Client: My target is pyridoxamine 5'-phosphate oxidase from Bdellovibrionota.

Target sequence: MTSVPFQNPYDFFSSCFDQAKAAGLPQHDSMVLITATKDARPSGRMVLLKGVVFNQDFRFFTNYESRKAGELIENPRAQLLFYWPHLGRQIRVEGAIEKLSAEDSGAYWNSRGRGSQIGAVASEQSHPLDSYEAMETRVAELTRSFEGQPIPRPERWGGFALKAEYFEFWEDRVNRLHERFTYQREAGKWKIGRLWP

Starting nanobody: QVQLVESGGGLVQAGGSLRLSCAASGFTFSDNPMYWYRQAPGKEREWVAAIYPSGSSTRYADSVKGRFTISRDNAKNTVYLQMNSLKPEDTAVYYCNVPDFFSFRLGSDYWGQGTQVTVSA

This is the structural model for those sequences.
């Protein structure tokens, strides 16, 4: 009988995440963000996890006018999928989505390097990109225009918080006998389970 | 803003014990995992131990399992490393660390200045 490694899934996630980082895995903070329209048309893409607030939520930042953001606003539920094949691990996190407050999005914005801020401002005018050269020209123009000045956060750029209701921790084992631990949010507590591969 | 101050290092004979402390400020200590790393002369910094926000979940490098114990006191914003059965190979500067990612401060990891541990044969 294998005991559950952690009683709290945020601790378990943190442990898995720090092992991926310590192993030097490129893109250890990359995840698939899975969204769906109200009529159940699914969509997925890679995004970077930007923060975890213990016992509260998982955070990422994007252009609120993007396809993913439109789907989240229409249908505020998502799954995050982490896959670290070098460690034989996969993690799924599911829950409800909310926009971050302007205050929280601003705090994160102010922590970014200026180059990242300029990149976000430059993409404010993006629709289909005409050329890589056009992007470089725009970045150079904005860099000059903001020289010596604070770069304000574009209103359309901000964060989302996924309030986790379900976790699944998958770990590859010898002979493909994978372990799967589940955590389901119920009445303010976590119901812990184990699934067969 | 974020400050991490290690103490408790020193010179000890092999088989001895030391307890390191790291006082933390400038972030919500109780919401963050805390880590100890060490760096021996001429070597890369290596991870030693982790303690997670609940306070009951810990991890250790294989080289220190059974000898070192990490703990935290959330009321004092302090993380500890109890080091028993010390070996000359444990000689290093020991650093405490909070990853920027889990502190919701997205710039860089934060490190203390370190405390020297020297274990004589």
């Amino acid at each position: 009988m294998t005991s559950v490694p952690f009683q709290n899934p945020y601790d378990f996630f943190s442990s898995c995440f720090d092992q991926a980082k310590a192993a030097g895995l490129p893109q250890h903070d990359s995840m698939v963000l899975i969204t769906a329209t109200k009529d159940a048309r699914p969509s997925g893409r890679m995004v970077l996890l930007k923060g975890v607030v213990f016992n509260q939520d998982f955070r990422f930042f994007t252009n609120y006018e993007s396809r993913k953001a439109g789907e989240l606003i229409e249908n505020p539920r998502a799954q995050l999928l982490f896959y670290w094949p070098h460690l034989g691990r996969q993690i799924r996190v599911e829950g409800a989505i909310e926009k971050l407050s302007a205050e929280d999005s601003g705090a994160y914005w102010n922590s970014r390097g200026r180059g990242s801020q300029i990149g976000a401002v430059a993409s404010e005018q993006s629709h289909p990109l005409d050329s890589y050269e056009a992007m470089e020209t725009r970045v150079a123009e904005l860099t000059r225009s903001f020289e010596g000045q604070p770069i304000p956060r574009p209103e359309r750029w901000g964060g989302f918080a996924l309030k986790a209701e379900y976790f699944e921790f998958w770990e590859d084992r010898v002979n493909r006998l994978h372990e799967r631990f589940t955590y389901q949010r119920e009445a303010g507590k976590w119901k812990i389970g184990r699934l067969w591969p | 803003q974020v400050q991490l101050v290690e103490s408790g290092g020193g010179l000890v004979q092999a088989g001895g014990s030391l307890r390191l402390s790291c006082a933390a400020s400038g972030f919500t200590f109780s919401d963050n995992p805390m880590y100890w790393y060490r760096q021996a002369p001429g070597k890369e910094r290596e991870w030693v131990a982790a303690i997670y926000p609940s306070g009951s979940s810990t991890r250790y490098a294989d080289s220190v399992k059974g000898r070192f114990t990490i703990s935290r006191d959330n009321a004092k914003n302090t993380v500890y490393l109890q080091m028993n059965s010390l070996k000359p190979e444990d000689t290093a500067v020991y650093y405490c660390n909070v990853p920027d990612f889990f502190s919701f401060r997205l710039g860089s990891d934060y490190w203390g200045q370190g405390t020297q541990v020297t274990v004589s044969a």

Consultant: Every structure and binding outcome here is a computer prediction, not a measurement.

Client: Numbering sequentially along each chain, a quick check on the binder swaps Ala50 to His, Tyr52 to Lys and Phe102 to Trp: gain, loss, or wash?

Consultant: A large predicted loss. In the parent, Tyr52 hydrogen-bonds to target Asp18, Ala50 grazes that residue, and Phe102 nestles against target Phe13, Ser14, Phe17 and Val52. The variant has no reliable placement, so its contacts can't identify a culprit.

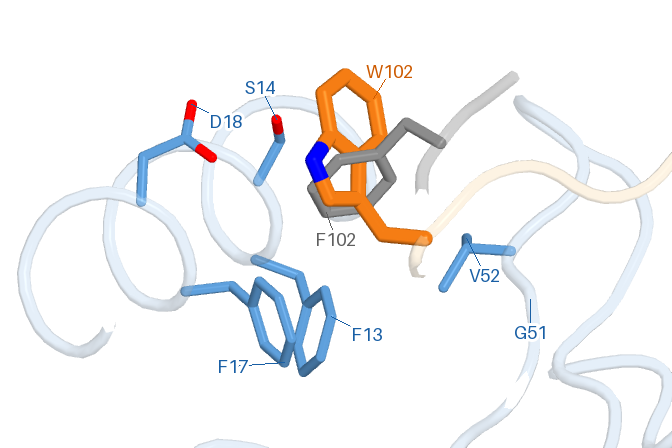
Phe102 to Trp near target Phe13, Phe17 and Val52, with the old side chain gray, the new one orange and target residues blue. Here and below, any dashes link polar atoms that lie close in one sampled model; the text goes by what most predictions agree on, which may be fewer bonds.

Client: How would binding shift if the binder took on Arg59 to His and Phe102 to Thr?

Consultant: It is predicted to weaken sharply, with no dependable bound structure. Binder Arg59, in CDR2, forms a salt bridge with target Asp18 that a mostly neutral histidine would struggle to keep. Threonine also offers less nonpolar surface than phenylalanine.

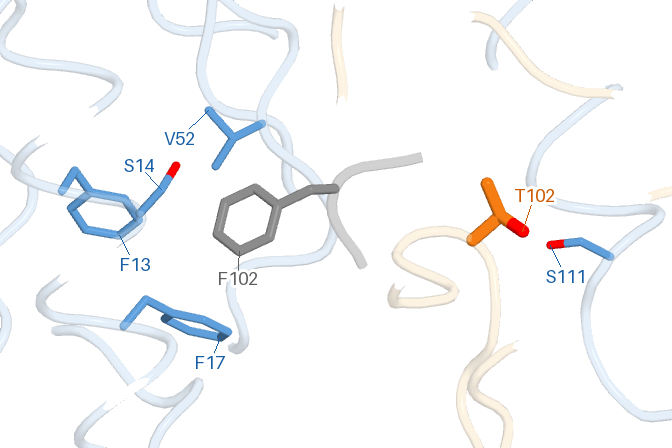
Phe102 to Thr, overlaid on the parent's pose near target Phe13, Phe17 and Val52.

Client: Can I order Asp31 to Trp, Tyr52 to Phe and Ser57 to Ala without worrying about losing binding?

Consultant: No, predicted binding drops steeply, and the pose is uncertain. Tyr52 and Ser57 lose the hydroxyls that bond to target Asp18 and Asp11, respectively. Tryptophan may also crowd target Phe54, where Asp31 rests.

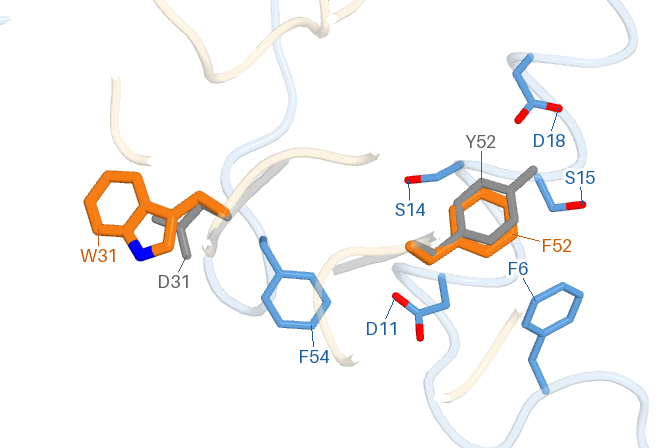
Tyr52 to Phe and Asp31 to Trp, overlaid on the parent's pose near target Asp11, Asp18 and Phe54.

Client: How's binding affected by Asp31 to Leu, Tyr52 to Asn and Leu106 to Ala?

Consultant: Very negatively, in a prediction that settles on no clear pose. Shrinking Tyr52 may cost packing along the target helix from Asp11 to Asp18, and shrinking Leu106 may cost contact with target Tyr108.

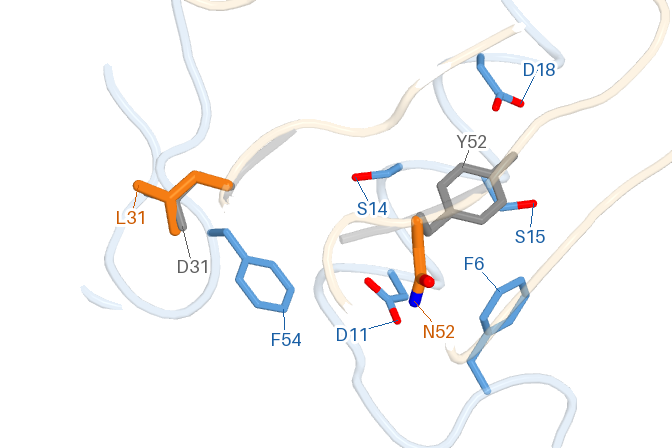
Tyr52 to Asn and Asp31 to Leu, overlaid on the parent's pose near target Asp11, Asp18 and Phe54.

Client: Quick sanity check on Asp100 to Ala and Phe102 to Tyr, both in CDR3: gain, loss, or wash?

Consultant: A large predicted gain, making this the parent. Tyr102 gives up target Phe13 and Phe17 but meets Phe54 and hydrogen-bonds to Asp18 and the Ser14 backbone. Binder Phe101 gains a backbone hydrogen bond with target Val52. Position 100 has no stable contact either way, though removing its charge may suit an acidic patch. Either swap could be responsible.

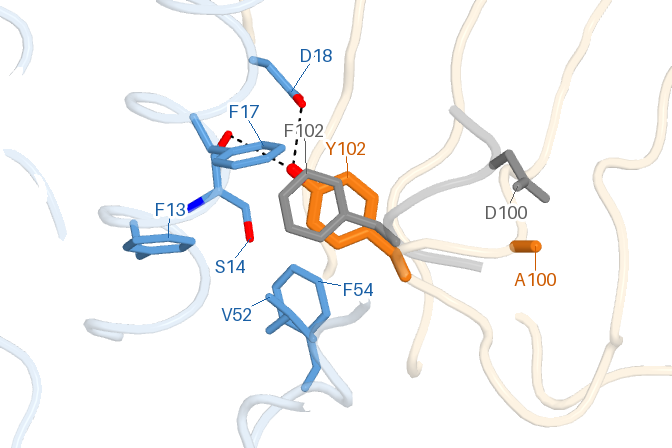
Phe102 to Tyr and Asp100 to Ala, with target Ser14, Asp18, Val52 and Phe54.

Client: How would binding shift with Tyr52 to Asn and Phe101 to Val?

Consultant: It is expected to weaken greatly. Asn52 only brushes target Asp11 and lacks tyrosine's bond to Asp18. Val101 keeps the backbone bond but loses the ring's packing against target Lys50 and Val52.

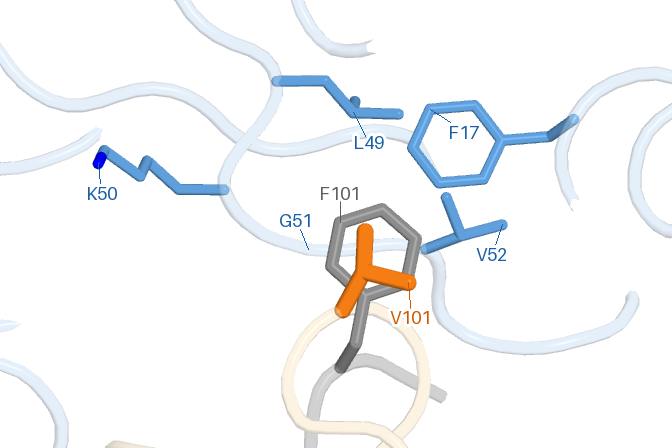
Phe101 to Val beside target Phe17 and Leu49 through Val52.

Client: Can I safely order Phe101 to Val with Ser108 to Gly?

Consultant: No, modelled binding falls a long way. Valine again covers less of the target strand, and binder Tyr102 loses its bond to the target's Ser14 backbone. Binder position 108 makes no lasting contact before or after.

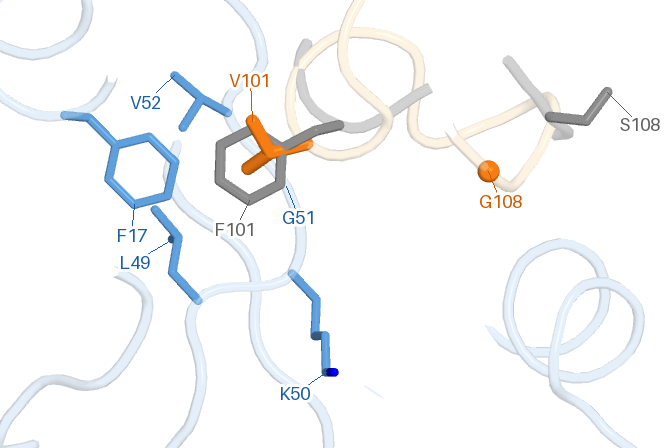
Phe101 to Val and Ser108 to Gly, with target Phe17 and Leu49 through Val52.

Client: How's binding affected by Tyr52 to Asn, Phe101 to Val and Ser108 to Gly together?

Consultant: Positively, by prediction, and this becomes the parent. Asn52 now hydrogen-bonds to target Asp11, binder Arg59 regains its salt bridge with Asp18, and Val101 holds target Phe17, Leu49 and Gly51. Glycine may let CDR3 settle in a way that suits the smaller side chains. Both pairs tried earlier fare badly, so the benefit seems to depend on the combination.

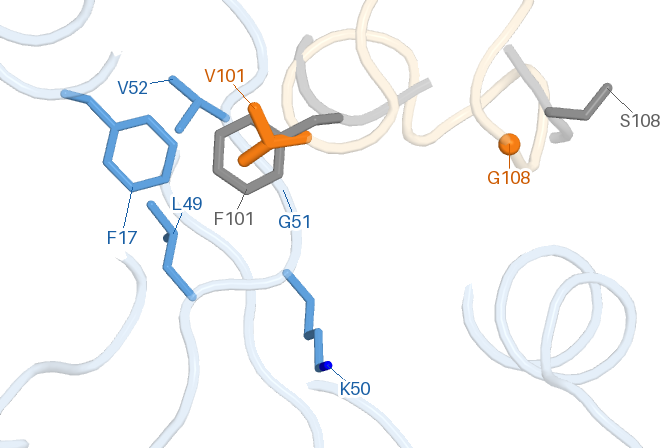
Phe101 to Val and Ser108 to Gly, with target Phe17, Leu49 and Gly51.

Client: Tyr35 to Phe and Arg105 to Lys: gain, loss, or wash?

Consultant: A heavy predicted loss. In CDR1, Phe35 still touches target Asp18 but cannot hydrogen-bond to it. Binder Arg105 forms a salt bridge with target Asp104, despite lying near the target's own Arg59, whereas lysine hardly reaches either. Both lost polar links may matter.

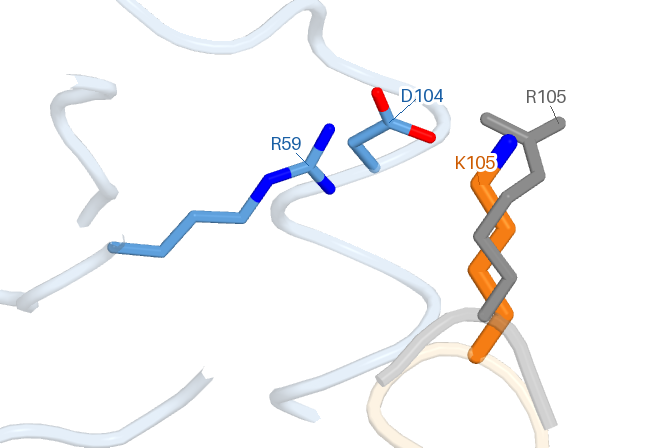
Arg105 to Lys beside target Arg59 and Asp104.

Client: How would binding shift if the binder took on Pro33 to Ala and Val101 to Phe?

Consultant: It is predicted to weaken markedly, and the contacts don't explain why. Ala33 still meets target Phe54, and Phe101 recovers packing against target Lys50 and Val52. Proline's rigidity may matter, or the ring may no longer suit this parent.

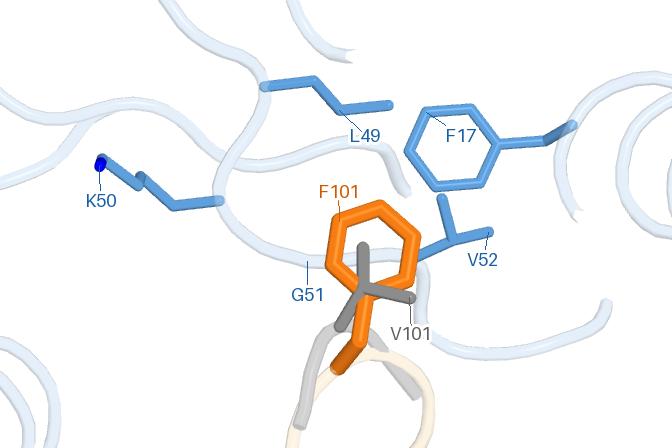
Val101 to Phe beside target Phe17, Lys50 and Val52.

Client: Can I order Pro53 to Asp and Arg59 to Gly without losing binding?

Consultant: No, computed binding plunges, leaving no trustworthy pose. Aspartate puts a charge where Pro53 lies against target Phe54. Glycine removes the binder side chain that pairs with target Asp18 and leans on Phe6 and Ser15. Either could be costly.

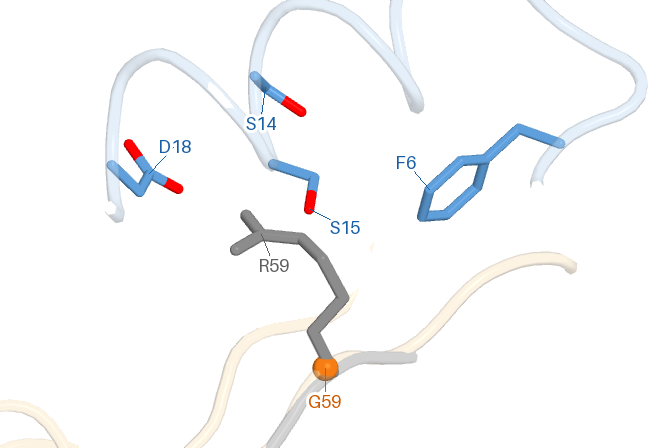
Binder Arg59 to Gly, overlaid on the parent's pose near target Phe6, Ser15 and Asp18.

Client: How's binding affected by Phe104 to Tyr and Arg105 to Pro?

Consultant: Positively, according to the prediction, so both carry forward into a new parent. Binder Phe104 contacts target Gly51, Arg59, Phe61, Leu100 and Tyr108, while Tyr104 lies against Val53 instead. Pro105 has no persistent contact, giving up the bridge to target Asp104 but also the like charge near target Arg59. Less repulsion or a stiffer loop might help, but the contacts alone don't account for the gain.

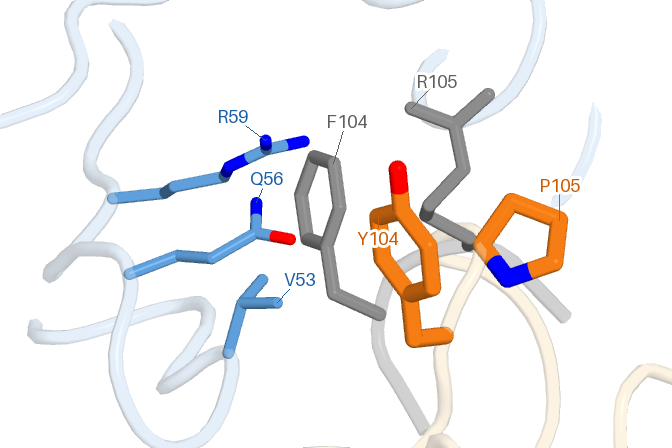
Phe104 to Tyr and Arg105 to Pro near target Val53, Gln56 and Arg59, with the old binder overlaid on the new pose.

Client: Quick check on Tyr35 to Ser and Leu106 to Phe: gain, loss, or wash?

Consultant: A large predicted loss, with the docking unresolved. Serine is probably too short to keep Tyr35's bond to target Asp18. Phenylalanine may fit poorly where Leu106 sits among target Arg59, Phe61 and Tyr108.

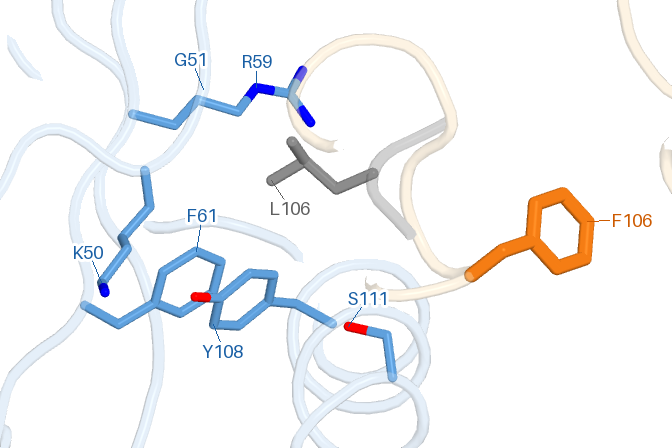
Leu106 to Phe, overlaid on the parent's pose near target Arg59, Phe61 and Tyr108.

Client: How would binding shift with Pro53 to Ile and Gly107 to Ala?

Consultant: It is expected to weaken severely, and no convincing pose emerges. Pro53 rests on target Phe54, while Gly107 only skims target Ser111. Proline and glycine both have unusual backbone preferences, so replacing them may distort the loops.

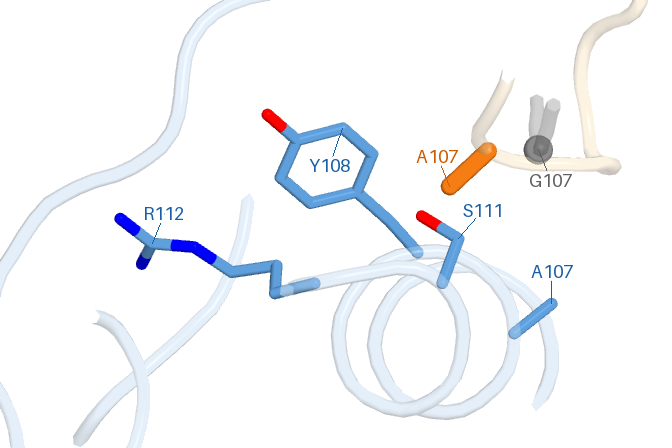
Gly107 to Ala, overlaid on the parent's pose near target Tyr108 and Ser111.

Client: Can I order Pro33 to Glu, Ser56 to Gly and Tyr102 to Gly without worry?

Consultant: No, predicted binding is far weaker, with no secure placement. Ser56 has no regular target partner, but glutamate brings charge to Pro33's spot beside target Phe54. Gly102 strips away the ring and hydroxyl that engage target Ser14, Asp18, Val52 and Phe54.

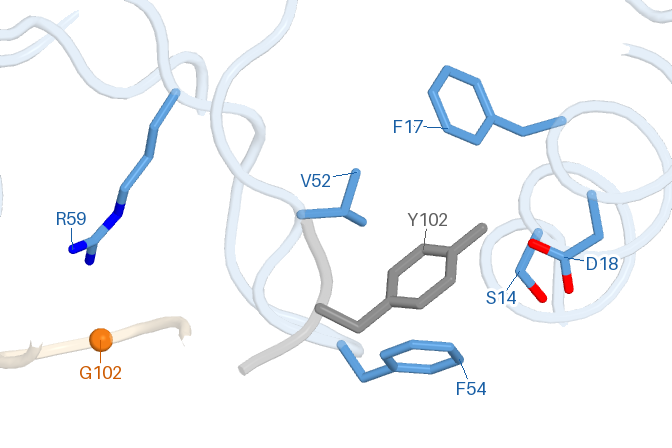
Tyr102 to Gly, overlaid on the parent's pose near target Ser14, Asp18, Val52 and Phe54.

Client: How's binding affected by Tyr35 to Arg, Tyr102 to Ala and Gly107 to Arg?

Consultant: Very negatively in the model, which cannot place the variant reliably. Both tyrosines that bond to target Asp18 are gone. Arg35 could in principle pair with that aspartate, but nothing suggests a rescue, and Arg107 may crowd target Ser111.

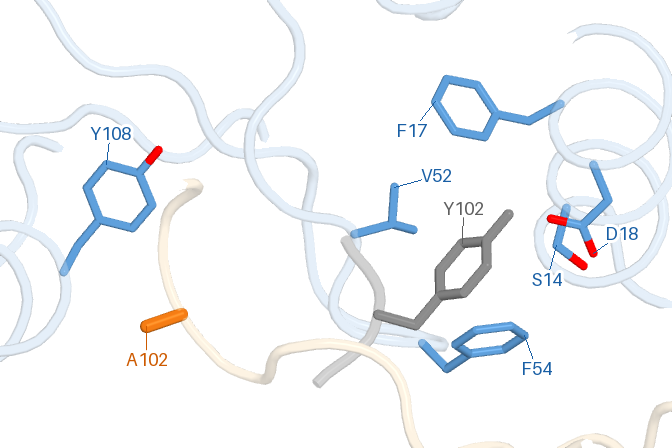
Tyr102 to Ala, overlaid on the parent's pose near target Asp18, Val52 and Phe54.

Client: Binder Arg59 to Lys and Tyr102 to Glu: gain, loss, or wash?

Consultant: A large computed loss, without a credible pose. Lysine keeps the charge but may miss arginine's bridge to target Asp18. Glutamate replaces a hydrogen-bond donor to that aspartate with a charge likely to repel it.

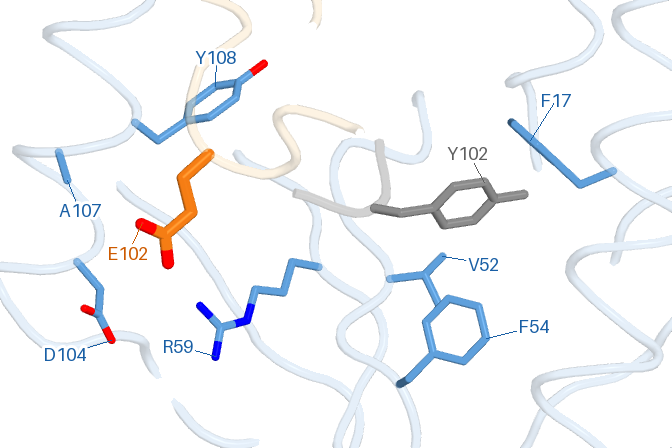
Tyr102 to Glu, overlaid on the parent's pose near target Phe17, Val52 and Phe54.

Client: Which design comes out best overall?

Consultant: The one carrying Tyr52 to Asn, Asp100 to Ala, Phe101 to Val, Phe102 to Tyr, Phe104 to Tyr, Arg105 to Pro and Ser108 to Gly. It is predicted to bind far better than the start, with a confidently modelled interface.

Final sequence: QVQLVESGGGLVQAGGSLRLSCAASGFTFSDNPMYWYRQAPGKEREWVAAINPSGSSTRYADSVKGRFTISRDNAKNTVYLQMNSLKPEDTAVYYCNVPAVYSYPLGGDYWGQGTQVTVSA

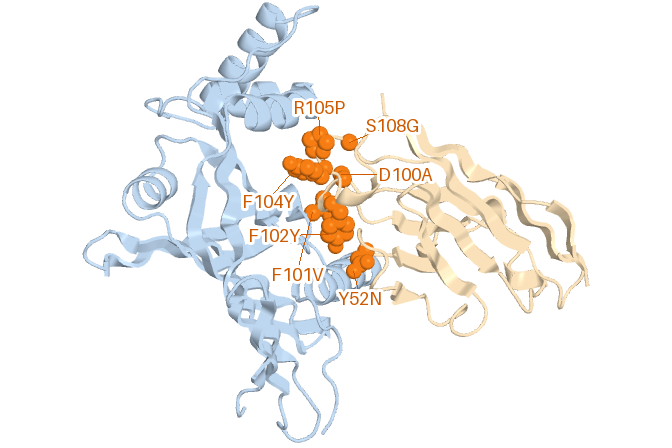
The whole final complex, with the target pale blue, the binder pale orange and side chains that differ from the start as orange spheres.

Client: So what does this target want from a binder?

Consultant: The predictions favor hydrogen-bond donors and a positive charge facing its acidic helix. Binder Tyr35, Tyr102 and Arg59 converge on target Asp18, while Asn52 bonds to Asp11.

Nearby, they favor nonpolar packing: binder Pro33 and Pro53 against target Phe54, Tyr104 against Val53, and Leu106 against Phe61 and Tyr108. Binder Val101 covers target Phe17 and Leu49 and bonds to the Val52 backbone, but valine comes out ahead only alongside both Asn52 and Gly108.

They argue against removing Asp18's partners, putting acidic side chains beside target Asp18 or Phe54, and replacing the binder's Pro33, Pro53 or Gly107. Those swaps all come bundled with others, so each warning is an inference.